# Tuning a minibinder against a CDGSH iron-binding domain

The target was an iron-binding zinc finger CDGSH type domain-containing protein from Actinomycetota, possibly just one domain of it. Its site combined a strand surface, bearing hydrophobic and charged side chains, with neighbouring loops and a short helical stretch.

Target sequence: MPAKDYTAEAITVHWRSERCIHSARCLQGLPSVFDRDARPWIRPDGAPADRVAAVVDTCPSRALTYTRTDGSAGGPNAERPDEDAPSDVSTPVVVNVKRNGPMVVVGPVTVVDADGNVVSRDDRTFLCRCGGSARKPFCDGTHKSRGDWDDHTAR

Starting minibinder: PPRAKRALRRFIRRNRRLLGEDFAGLMRQLARAETRADIQHTADTIDNIADELGSKELERRLRRFARRNGFPYN

Computed backbone of the complex, before any changes:
């Protein structure tokens, strides 16, 4: 899939939604540039290009990459045409475990219940981990009222 | 429940900009919804998406929508 580009004077940010695992690291790192309530939601001129590149470099799935147009050396998420070229090979499904929250399944999945019924076919799926959902296996937000129930030692 | 489904469809369309890449998937999920529980599932999915995106505005709009239309939320 081709990237969607967001261009500033010294840097272009490339967005590939199919690679996104919704880690929110970019949103946390630089809200003046990455703001889901804004249009466009990526504004690379909202901070110096070195800061934009540094935050984009934290994206674990390369859903965000960049091209420096000011002659600066690129970091780990600099665009690499031979590695970031569009592909018809399926992206692996990723499961992000949210602290005190659901398993966030990123990618096309079919959920089948214990009786063999298909209960969803979606590209983003939120599965209950807290045990309290009224609509298992899906997250209904009940985890928010359970406080600190999660032993997050795996990180 | 056609009224609840129409109300949520209108909400998704009004918030297409904030939903971005998730808009199409939500519309497909809601189109398949047959019961009040299915419609609630789509509302819960939007809530989870708002949390993932860090969108306080979408969260506020969904809470107001849920209150006005009798959707429980947590």
């Amino acid at each position: 899939m081709p990237a969607k580009d967001y261009t500033a004077e010294a840097i272009t940010v490339h967005w590939r939604s199919e690679r996104c695992i919704h880690s929110a690291r970019c949103l946390q790192g630089l809200p003046s540039v990455f703001d889901r309530d804004a249009r466009p939601w990526i504004r690379p001129d909202g901070a110096p290009a070195d800061r934009v590149a540094a935050v984009v470099d934290t994206c674990p799935s390369r859903a965000l990459t960049y091209t420096r147009t000011d002659g600066s050396a690129g970091g780990p998420n600099a665009e690499r045409p031979d590695e970031d070229a569009p592909s018809d090979v399926s992206t692996p499904v990723v499961v992000n475990v949210k602290r005190n929250g659901p398993m966030v399944v990123v990618g096309p999945v079919t959920v089948v219940d214990a009786d063999g019924n298909v209960v969803s076919r979606d590209d983003r799926t939120f599965l209950c981990r807290c045990g309290g959902s009224a609509r298992k296996p899906f997250c209904d937000g009940t985890h928010k009222s359970r406080g600190d129930w999660d032993d997050h030692t795996a990180r | 429940p056609p009224r609840a489904k129409r109300a949520l469809r209108r909400f998704i369309r009004r918030n297409r900009r904030l939903l971005g890449e998730d808009f199409a998937g939500l519309m497909r999920q809601l189109a398949r919804a047959e019961t009040r529980a299915d419609i609630q599932h789509t509302a819960d999915t939007i809530d989870n998406i708002a949390d993932e995106l860090g969108s306080k505005e979408l969260e506020r709009r969904l809470r107001r929508f849920a209150r006005r239309n009798g959707f429980p939320y947590n």

All structures here were computational predictions, and the outcomes were calculated from their interfaces rather than measured.

The binder had 74 residues, so higher numbers always belong to the target, and lower numbers belong to the binder unless marked otherwise. Initially, binder helix 2 faced the target's Arg121 to Arg124, helix 3 ran across Phe126, Arg135 and Lys144, and the terminal Asn74 lay against Asp140 to Thr142. Each round made two substitutions in the best design so far, called the parent.

## Round 1: R17Q/E52Q

R17Q/E52Q, when placed in the starting design, was predicted to be unfavorable to binding. Glu52 on helix 3 had formed a salt bridge with Lys98 and rested against Phe126. Neutral Gln52 gave up both, hydrogen bonding instead to Arg124 and the backbone of target His22. On helix 1, Gln17 picked up a contact with target Arg39. The new contacts may have been poor compensation for the lost charge pair, and the parent was kept.

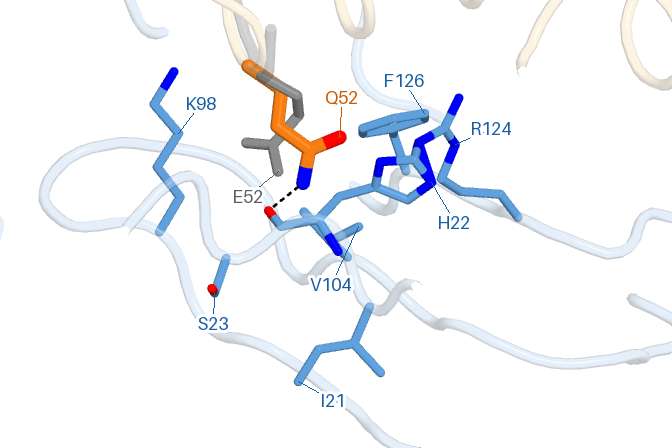
E52Q near target His22, Lys98, Arg124 and Phe126, with the old side chain gray, the new one orange and target residues blue. Here and below, any dashes link polar atoms that lie close in one sampled model; the text counts only contacts that most of the models share.

## Round 2: R36L/D47N

The R36L/D47N variant was compared with the parent, and its predicted binding was judged better. Position 36 on helix 3 made no lasting target contact as either residue. Further along that helix, Asn47 replaced the aspartate's salt bridge to Lys144 with a hydrogen bond. Lys144 also gained packing from Asp51 and a hydrogen bond from the Asn74 backbone, so a neutral amide may have let it settle better among its partners.

Elsewhere, His41 took over from Gln29 in hydrogen bonding to Asp122, and Glu52 lost its bridge to Lys98. Both substitutions were carried forward.

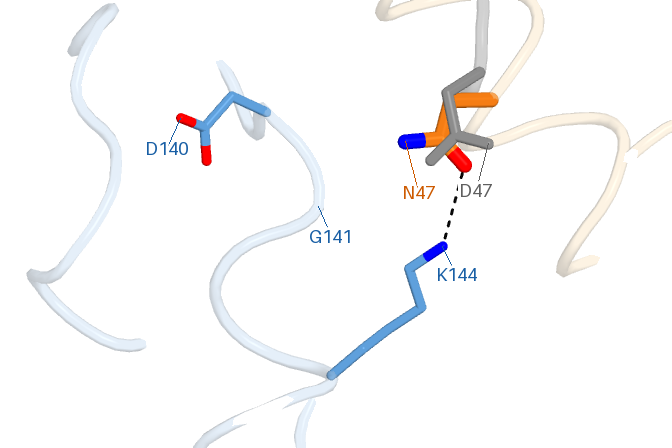
D47N beside target Asp140, Gly141 and Lys144.

## Round 3: N47E/N74I

The N47E/N74I variant's modelled grip on the target was far looser than the parent's. Glu47 restored a salt bridge to Lys144, but Ile74 lost everything Asn74 had provided: hydrogen bonds to Asp140 and Lys144, and packing against Gly141 and Thr142. A hydrocarbon side chain cannot replace an amide's hydrogen bonds, which probably contributed to the loss. The pair was discarded.

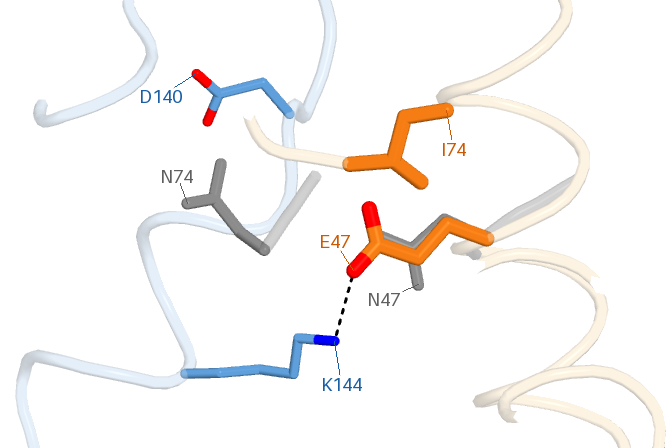
N74I and N47E with target Asp140 and Lys144, the old binder overlaid on the new pose.

## Round 4: R28K/E52A

For R28K/E52A, predicted affinity fell relative to the parent. Lys28 on helix 2 preserved the arginine's salt bridge with Asp123. Glu52, which in this parent paired with Arg124 and leaned on Phe126, became an alanine that held neither, and Asp51 stopped packing against Lys144. The truncation looked like the likelier cause, and neither change was kept.

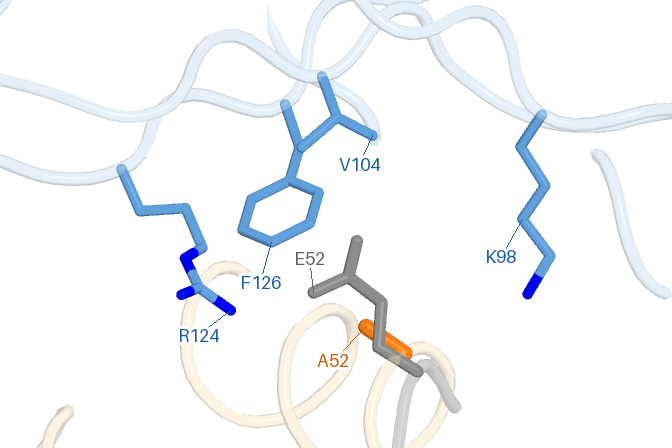
E52A facing target Lys98, Val104, Arg124 and Phe126.

## Round 5: Q29L/E52D

It would seem that Q29L/E52D left computed affinity much lower. Asp52 formed salt bridges with both Lys98 and Arg124 and touched target His22, but the shorter acid no longer lay against Phe126. Leu29 on helix 2 still contacted Asp122, while Arg32 and His41 lost their polar bonds to that residue. Putting leucine beside a carboxylate and withdrawing from the aromatic ring could both have been costly. The parent stayed.

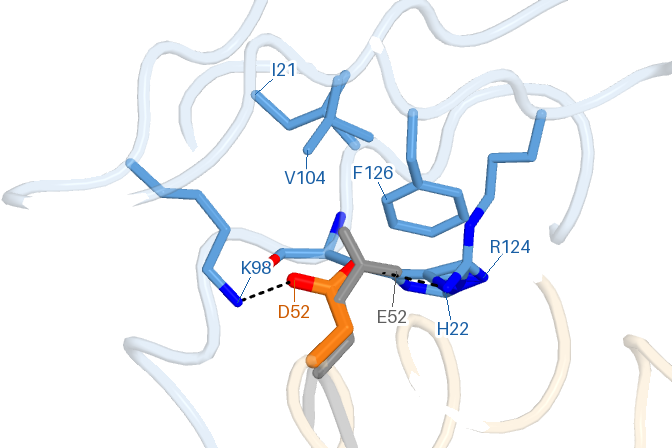
E52D among target His22, Lys98, Arg124 and Phe126, the old binder overlaid on the new pose.

## Round 6: L19I/E59Q

The prediction for L19I/E59Q: probably a better binder. Neither leucine nor isoleucine at position 19 of helix 1 engaged the target. Glu59 on helix 4 had only grazed Lys144, and Gln59 had no persistent partner there. The hydrogen bond to Asp122 passed back from His41 to Gln29. These contacts did not explain the gain, but both substitutions joined the parent.

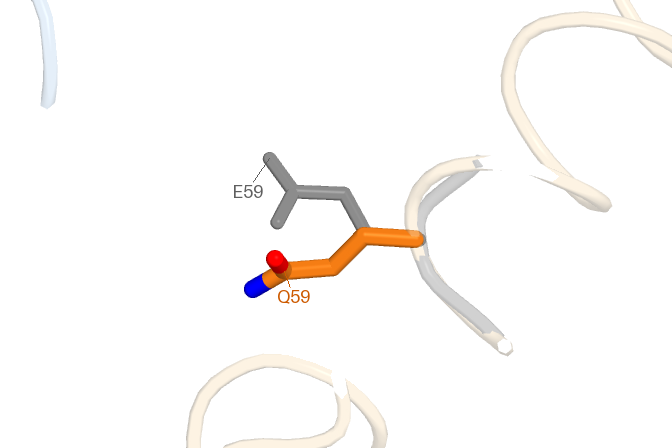
E59Q, with the old binder overlaid on the new pose and no target residue near enough to draw.

## Round 7: A43V/P72V

Placed in the parent, A43V/P72V appeared favorable to predicted binding. Position 43 on helix 3 remained without a regular target contact, and Val72 in the terminal loop skimmed Arg135 just as proline had. Asn74 lost its packing against Thr142. The valines might have altered the binder's own packing or the tail's flexibility, but the interface offered no clear explanation. Both were carried forward.

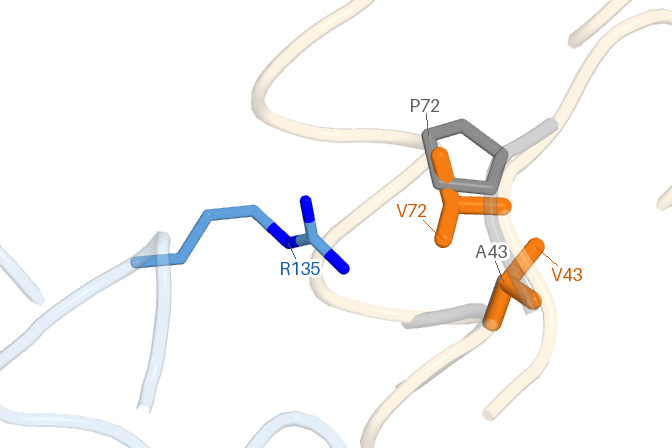
P72V and A43V with target Arg135.

## Round 8: D51E/N74Q

Set against the new parent, D51E/N74Q was judged worse in modelled binding. Each substitution added one methylene group. Glu51 on helix 3 kept the salt bridge to Lys144 and reached His143, but no longer packed against the lysine. Gln74 exchanged the hydrogen bonds to Asp140 for one to Thr142. This suggested that side-chain length mattered here even with the chemistry conserved, and the pair was dropped.

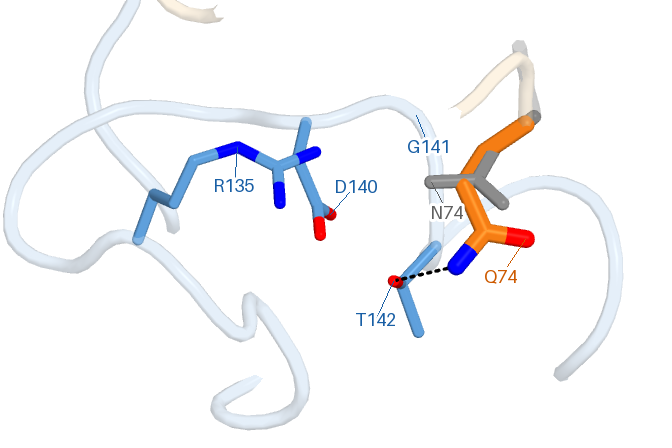
N74Q beside target Arg135, Asp140, Gly141 and Thr142.

## Round 9: Q40H/E52Y

The grip of Q40H/E52Y was predicted to be much looser than before. Tyr52 covered Val104 and Phe126, as glutamate did in this parent, but could only pack against Arg124 where the acid had formed a salt bridge. His40 on helix 3 added a hydrogen bond to its existing contact with Arg135. Meanwhile Gln29, Thr45 and Asp51 all lost packing, hinting that the rings disturbed the wider fit. Neither was adopted.

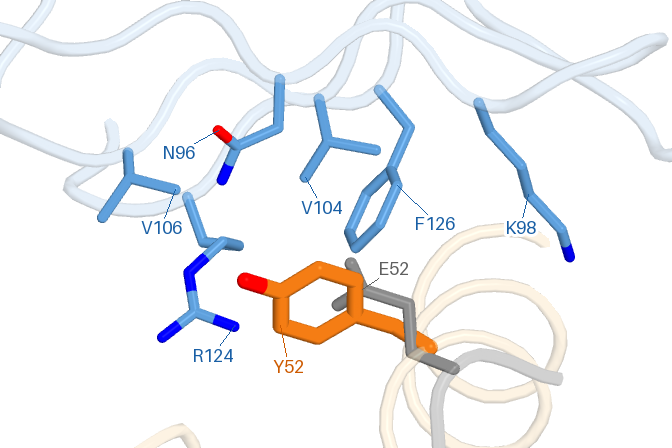
E52Y against target Lys98, Val104, Arg124 and Phe126.

## Round 10: Q40M/Y73W

With Q40M/Y73W, expected affinity fell sharply. Met40 lay against Arg135 much as glutamine had, and the loop residue at 73 traded a glancing contact with Lys144 for one with Arg135. The clearer changes were indirect: Thr45 left Phe126, while Lys144 lost its Asn47 hydrogen bond and Asp51 packing. Those losses may have outweighed a regained bridge between Glu52 and Lys98. The parent was unchanged.

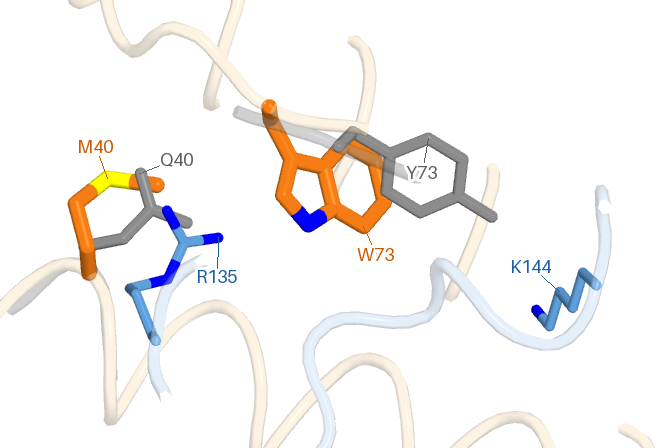
Q40M and Y73W with target Arg135 and Lys144.

## Round 11: D51P/E52Q

D51P/E52Q appeared to leave predicted affinity far lower. The binder adopted a different pose, with Pro51 detached from Lys144 and Gln52 meeting target Arg25 and Thr58 instead of Val104, Arg124 and Phe126. Two salt-bridging acids had gone at once, and proline, which lacks a backbone NH, tends to disrupt helices. Either effect could have displaced helix 3, and the variant was set aside.

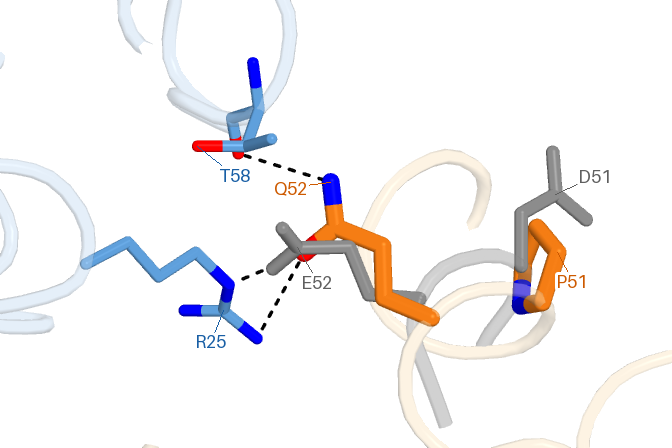
E52Q and D51P with target Arg25 and Thr58, the old binder overlaid on the new pose.

## Round 12: R28S/Q40V

The computed verdict on R28S/Q40V: probably a much worse binder. Serine lacked the reach and charge that had linked Arg28 to Asp123. Val40 still touched Arg135, although β-branched residues are generally less comfortable in helices. Extra contacts from Asn74 to Asp140 and Thr142 apparently could not make up the difference, so the parent remained.

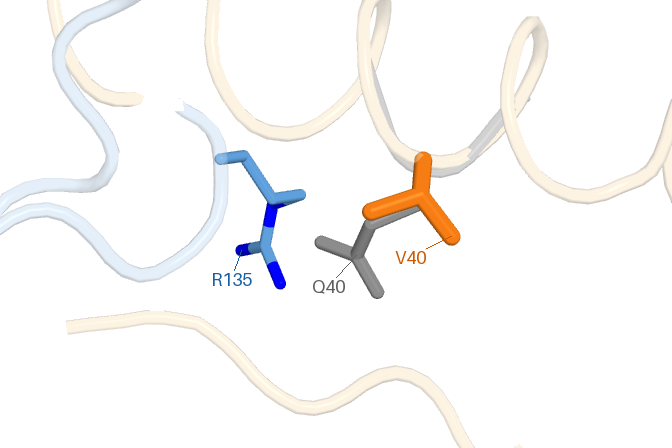
Q40V beside target Arg135, the old binder overlaid on the new pose.

## Round 13: N48E/N74W

In the parent background, N48E/N74W was predicted to be strongly unfavorable to binding. No reliable bound arrangement emerged, so new contacts could not be assigned. Asn48 on helix 3 had nestled against Phe126 and Cys139 and hydrogen bonded to the Cys139 backbone, while Asn74 had bonded to Asp140. A charge and a bulky ring plausibly disrupted these small polar anchors. Both were rejected.

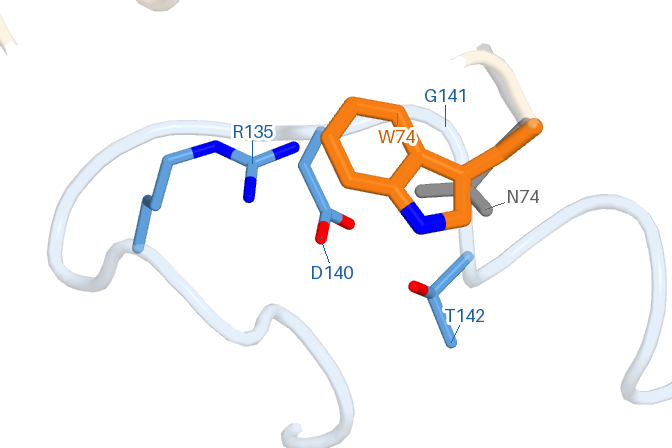
N74W near target Arg135, Asp140, Gly141 and Thr142, the variant overlaid on the earlier design's pose.

## Round 14: I19L/N47D

I19L/N47D was weighed against the parent, and its computed binding came out worse. Both substitutions restored starting residues. Leu19 stayed out of the interface, while Asp47 regained its salt bridge to Lys144 and Asp51 lost its packing there. Glu52 also switched from Arg124 to Lys98. The changes at Lys144 partly mirrored round 2 and supported a preference for neutral Asn47, without isolating it. Ile19 and Asn47 were retained.

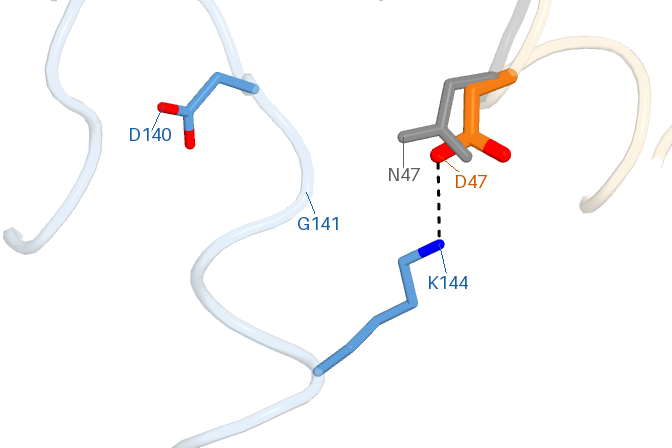
N47D beside target Asp140, Gly141 and Lys144.

## Round 15: I49Y/N74Q

The predicted hold of I49Y/N74Q on the target was looser than the parent's. Tyr49 on helix 3 kept isoleucine's contact with Phe126 and extended to Arg124, but Thr45 came away from Phe126 and Gln29 stopped packing against Asp122. Gln74 again bonded to Thr142 at the expense of Asp140. Crowding by the ring, the longer amide or both may have been responsible, and neither was kept.

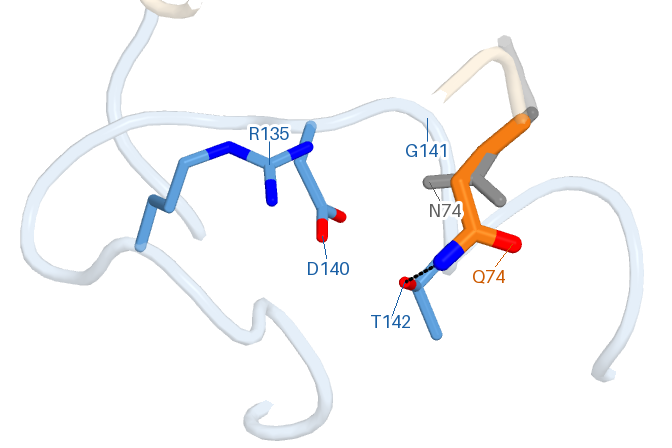
N74Q with target Arg135, Asp140, Gly141 and Thr142.

## Round 16: T45N/N74Q

For T45N/N74Q, modelled affinity dropped below the parent's. This time Gln74 preserved the hydrogen bonds to Asp140, so their loss could not explain every glutamine variant. On helix 3, Asn45 only brushed Phe126, where threonine had packed, and Gln29 and Asp51 also lost packing. Threonine's methyl group may have suited the aromatic surface better than an amide. The parent stood.

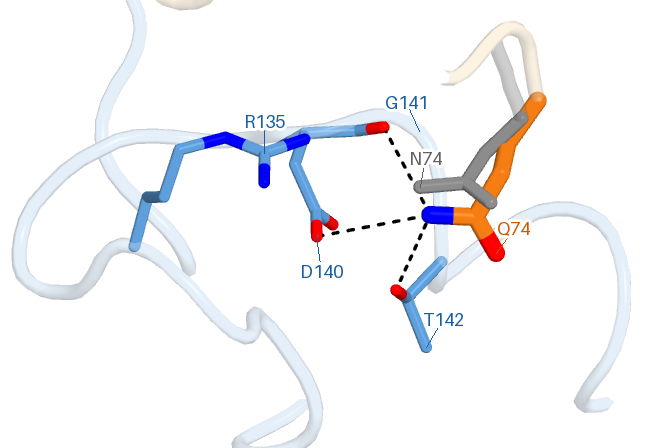
N74Q alongside target Arg135 and Asp140 to Thr142.

## Round 17: N48L/E52W

By the prediction, N48L/E52W left affinity much lower. Leu48 still lay against Phe126 and Cys139 but could not make asparagine's hydrogen bond to the Cys139 backbone. Trp52 spread across target His22, Asn96, Val104, Val106, Arg124 and Phe126, giving up the salt bridge. The pose shifted, moving Arg28 from Asp123 to Asp122 and separating Gln29 from Asp122. Broader packing seemed a poor trade for specific polar bonds, and the pair was discarded.

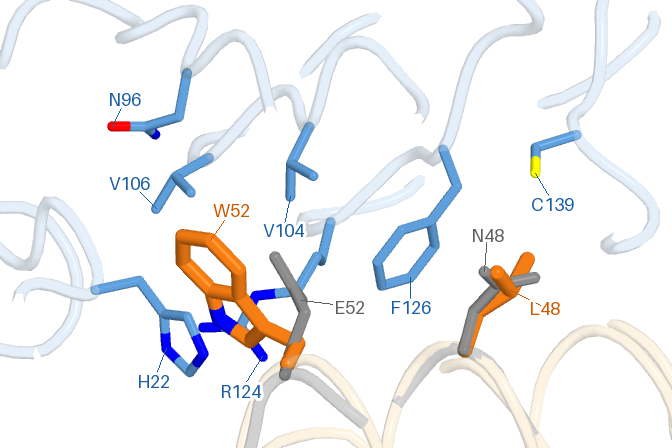
E52W and N48L with target His22, Val104, Arg124, Phe126 and Cys139, the old binder overlaid on the new pose.

## The final design

The best design came from round 7 and carried L19I/R36L/A43V/D47N/E59Q/P72V. It was predicted to bind far better than the start, with a confidently modelled interface.

Final sequence: PPRAKRALRRFIRRNRRLIGEDFAGLMRQLARAETLADIQHTVDTINNIADELGSKELQRRLRRFARRNGFVYN

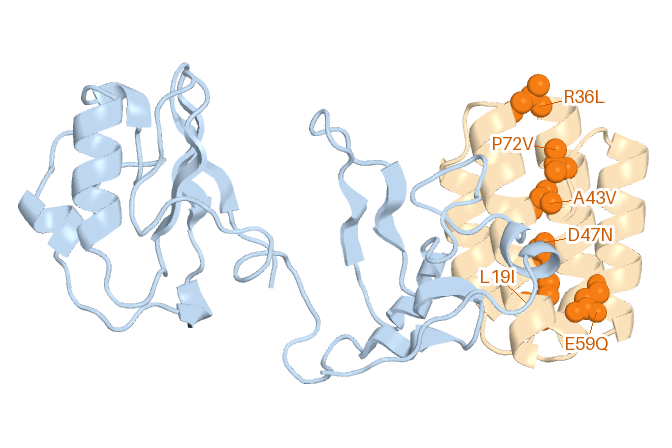
The final complex, with the target pale blue, the binder pale orange and side chains that differ from the start as orange spheres.

## What this target wants from a binder

The predictions favored a helix 3 that covered the target's Phe126 with modest side chains: Thr45, Ile49 and Asn48, whose amide also bonded to the Cys139 backbone. At position 52 they favored glutamate, probably because it combined packing against Val104 and Phe126 with a charge for Arg124. Variants with Gln, Ala, Asp, Tyr or Trp there all fared worse, though always alongside a second substitution.

Around that centre, the favored design matched the target's charges. Glu21 and Asp22 met Arg124, Arg28 met Asp123, Arg32 met Asp122 and Asp44 met Arg135, although of these only position 28 was varied. Glutamines at 29 and 40 lay against Asp122 and Arg135. Near Asp140 and Lys144, the models preferred short polar residues: neutral Asn47, acidic Asp51 and terminal Asn74.

The predictions argued against adding bulky rings at the interface, putting proline in helix 3, or replacing the anchoring asparagines with acids or hydrophobes. Apart from Asn47, every retained substitution lay at or beyond the edge of the interface, so the predicted gains came with the central contacts preserved and their surroundings adjusted.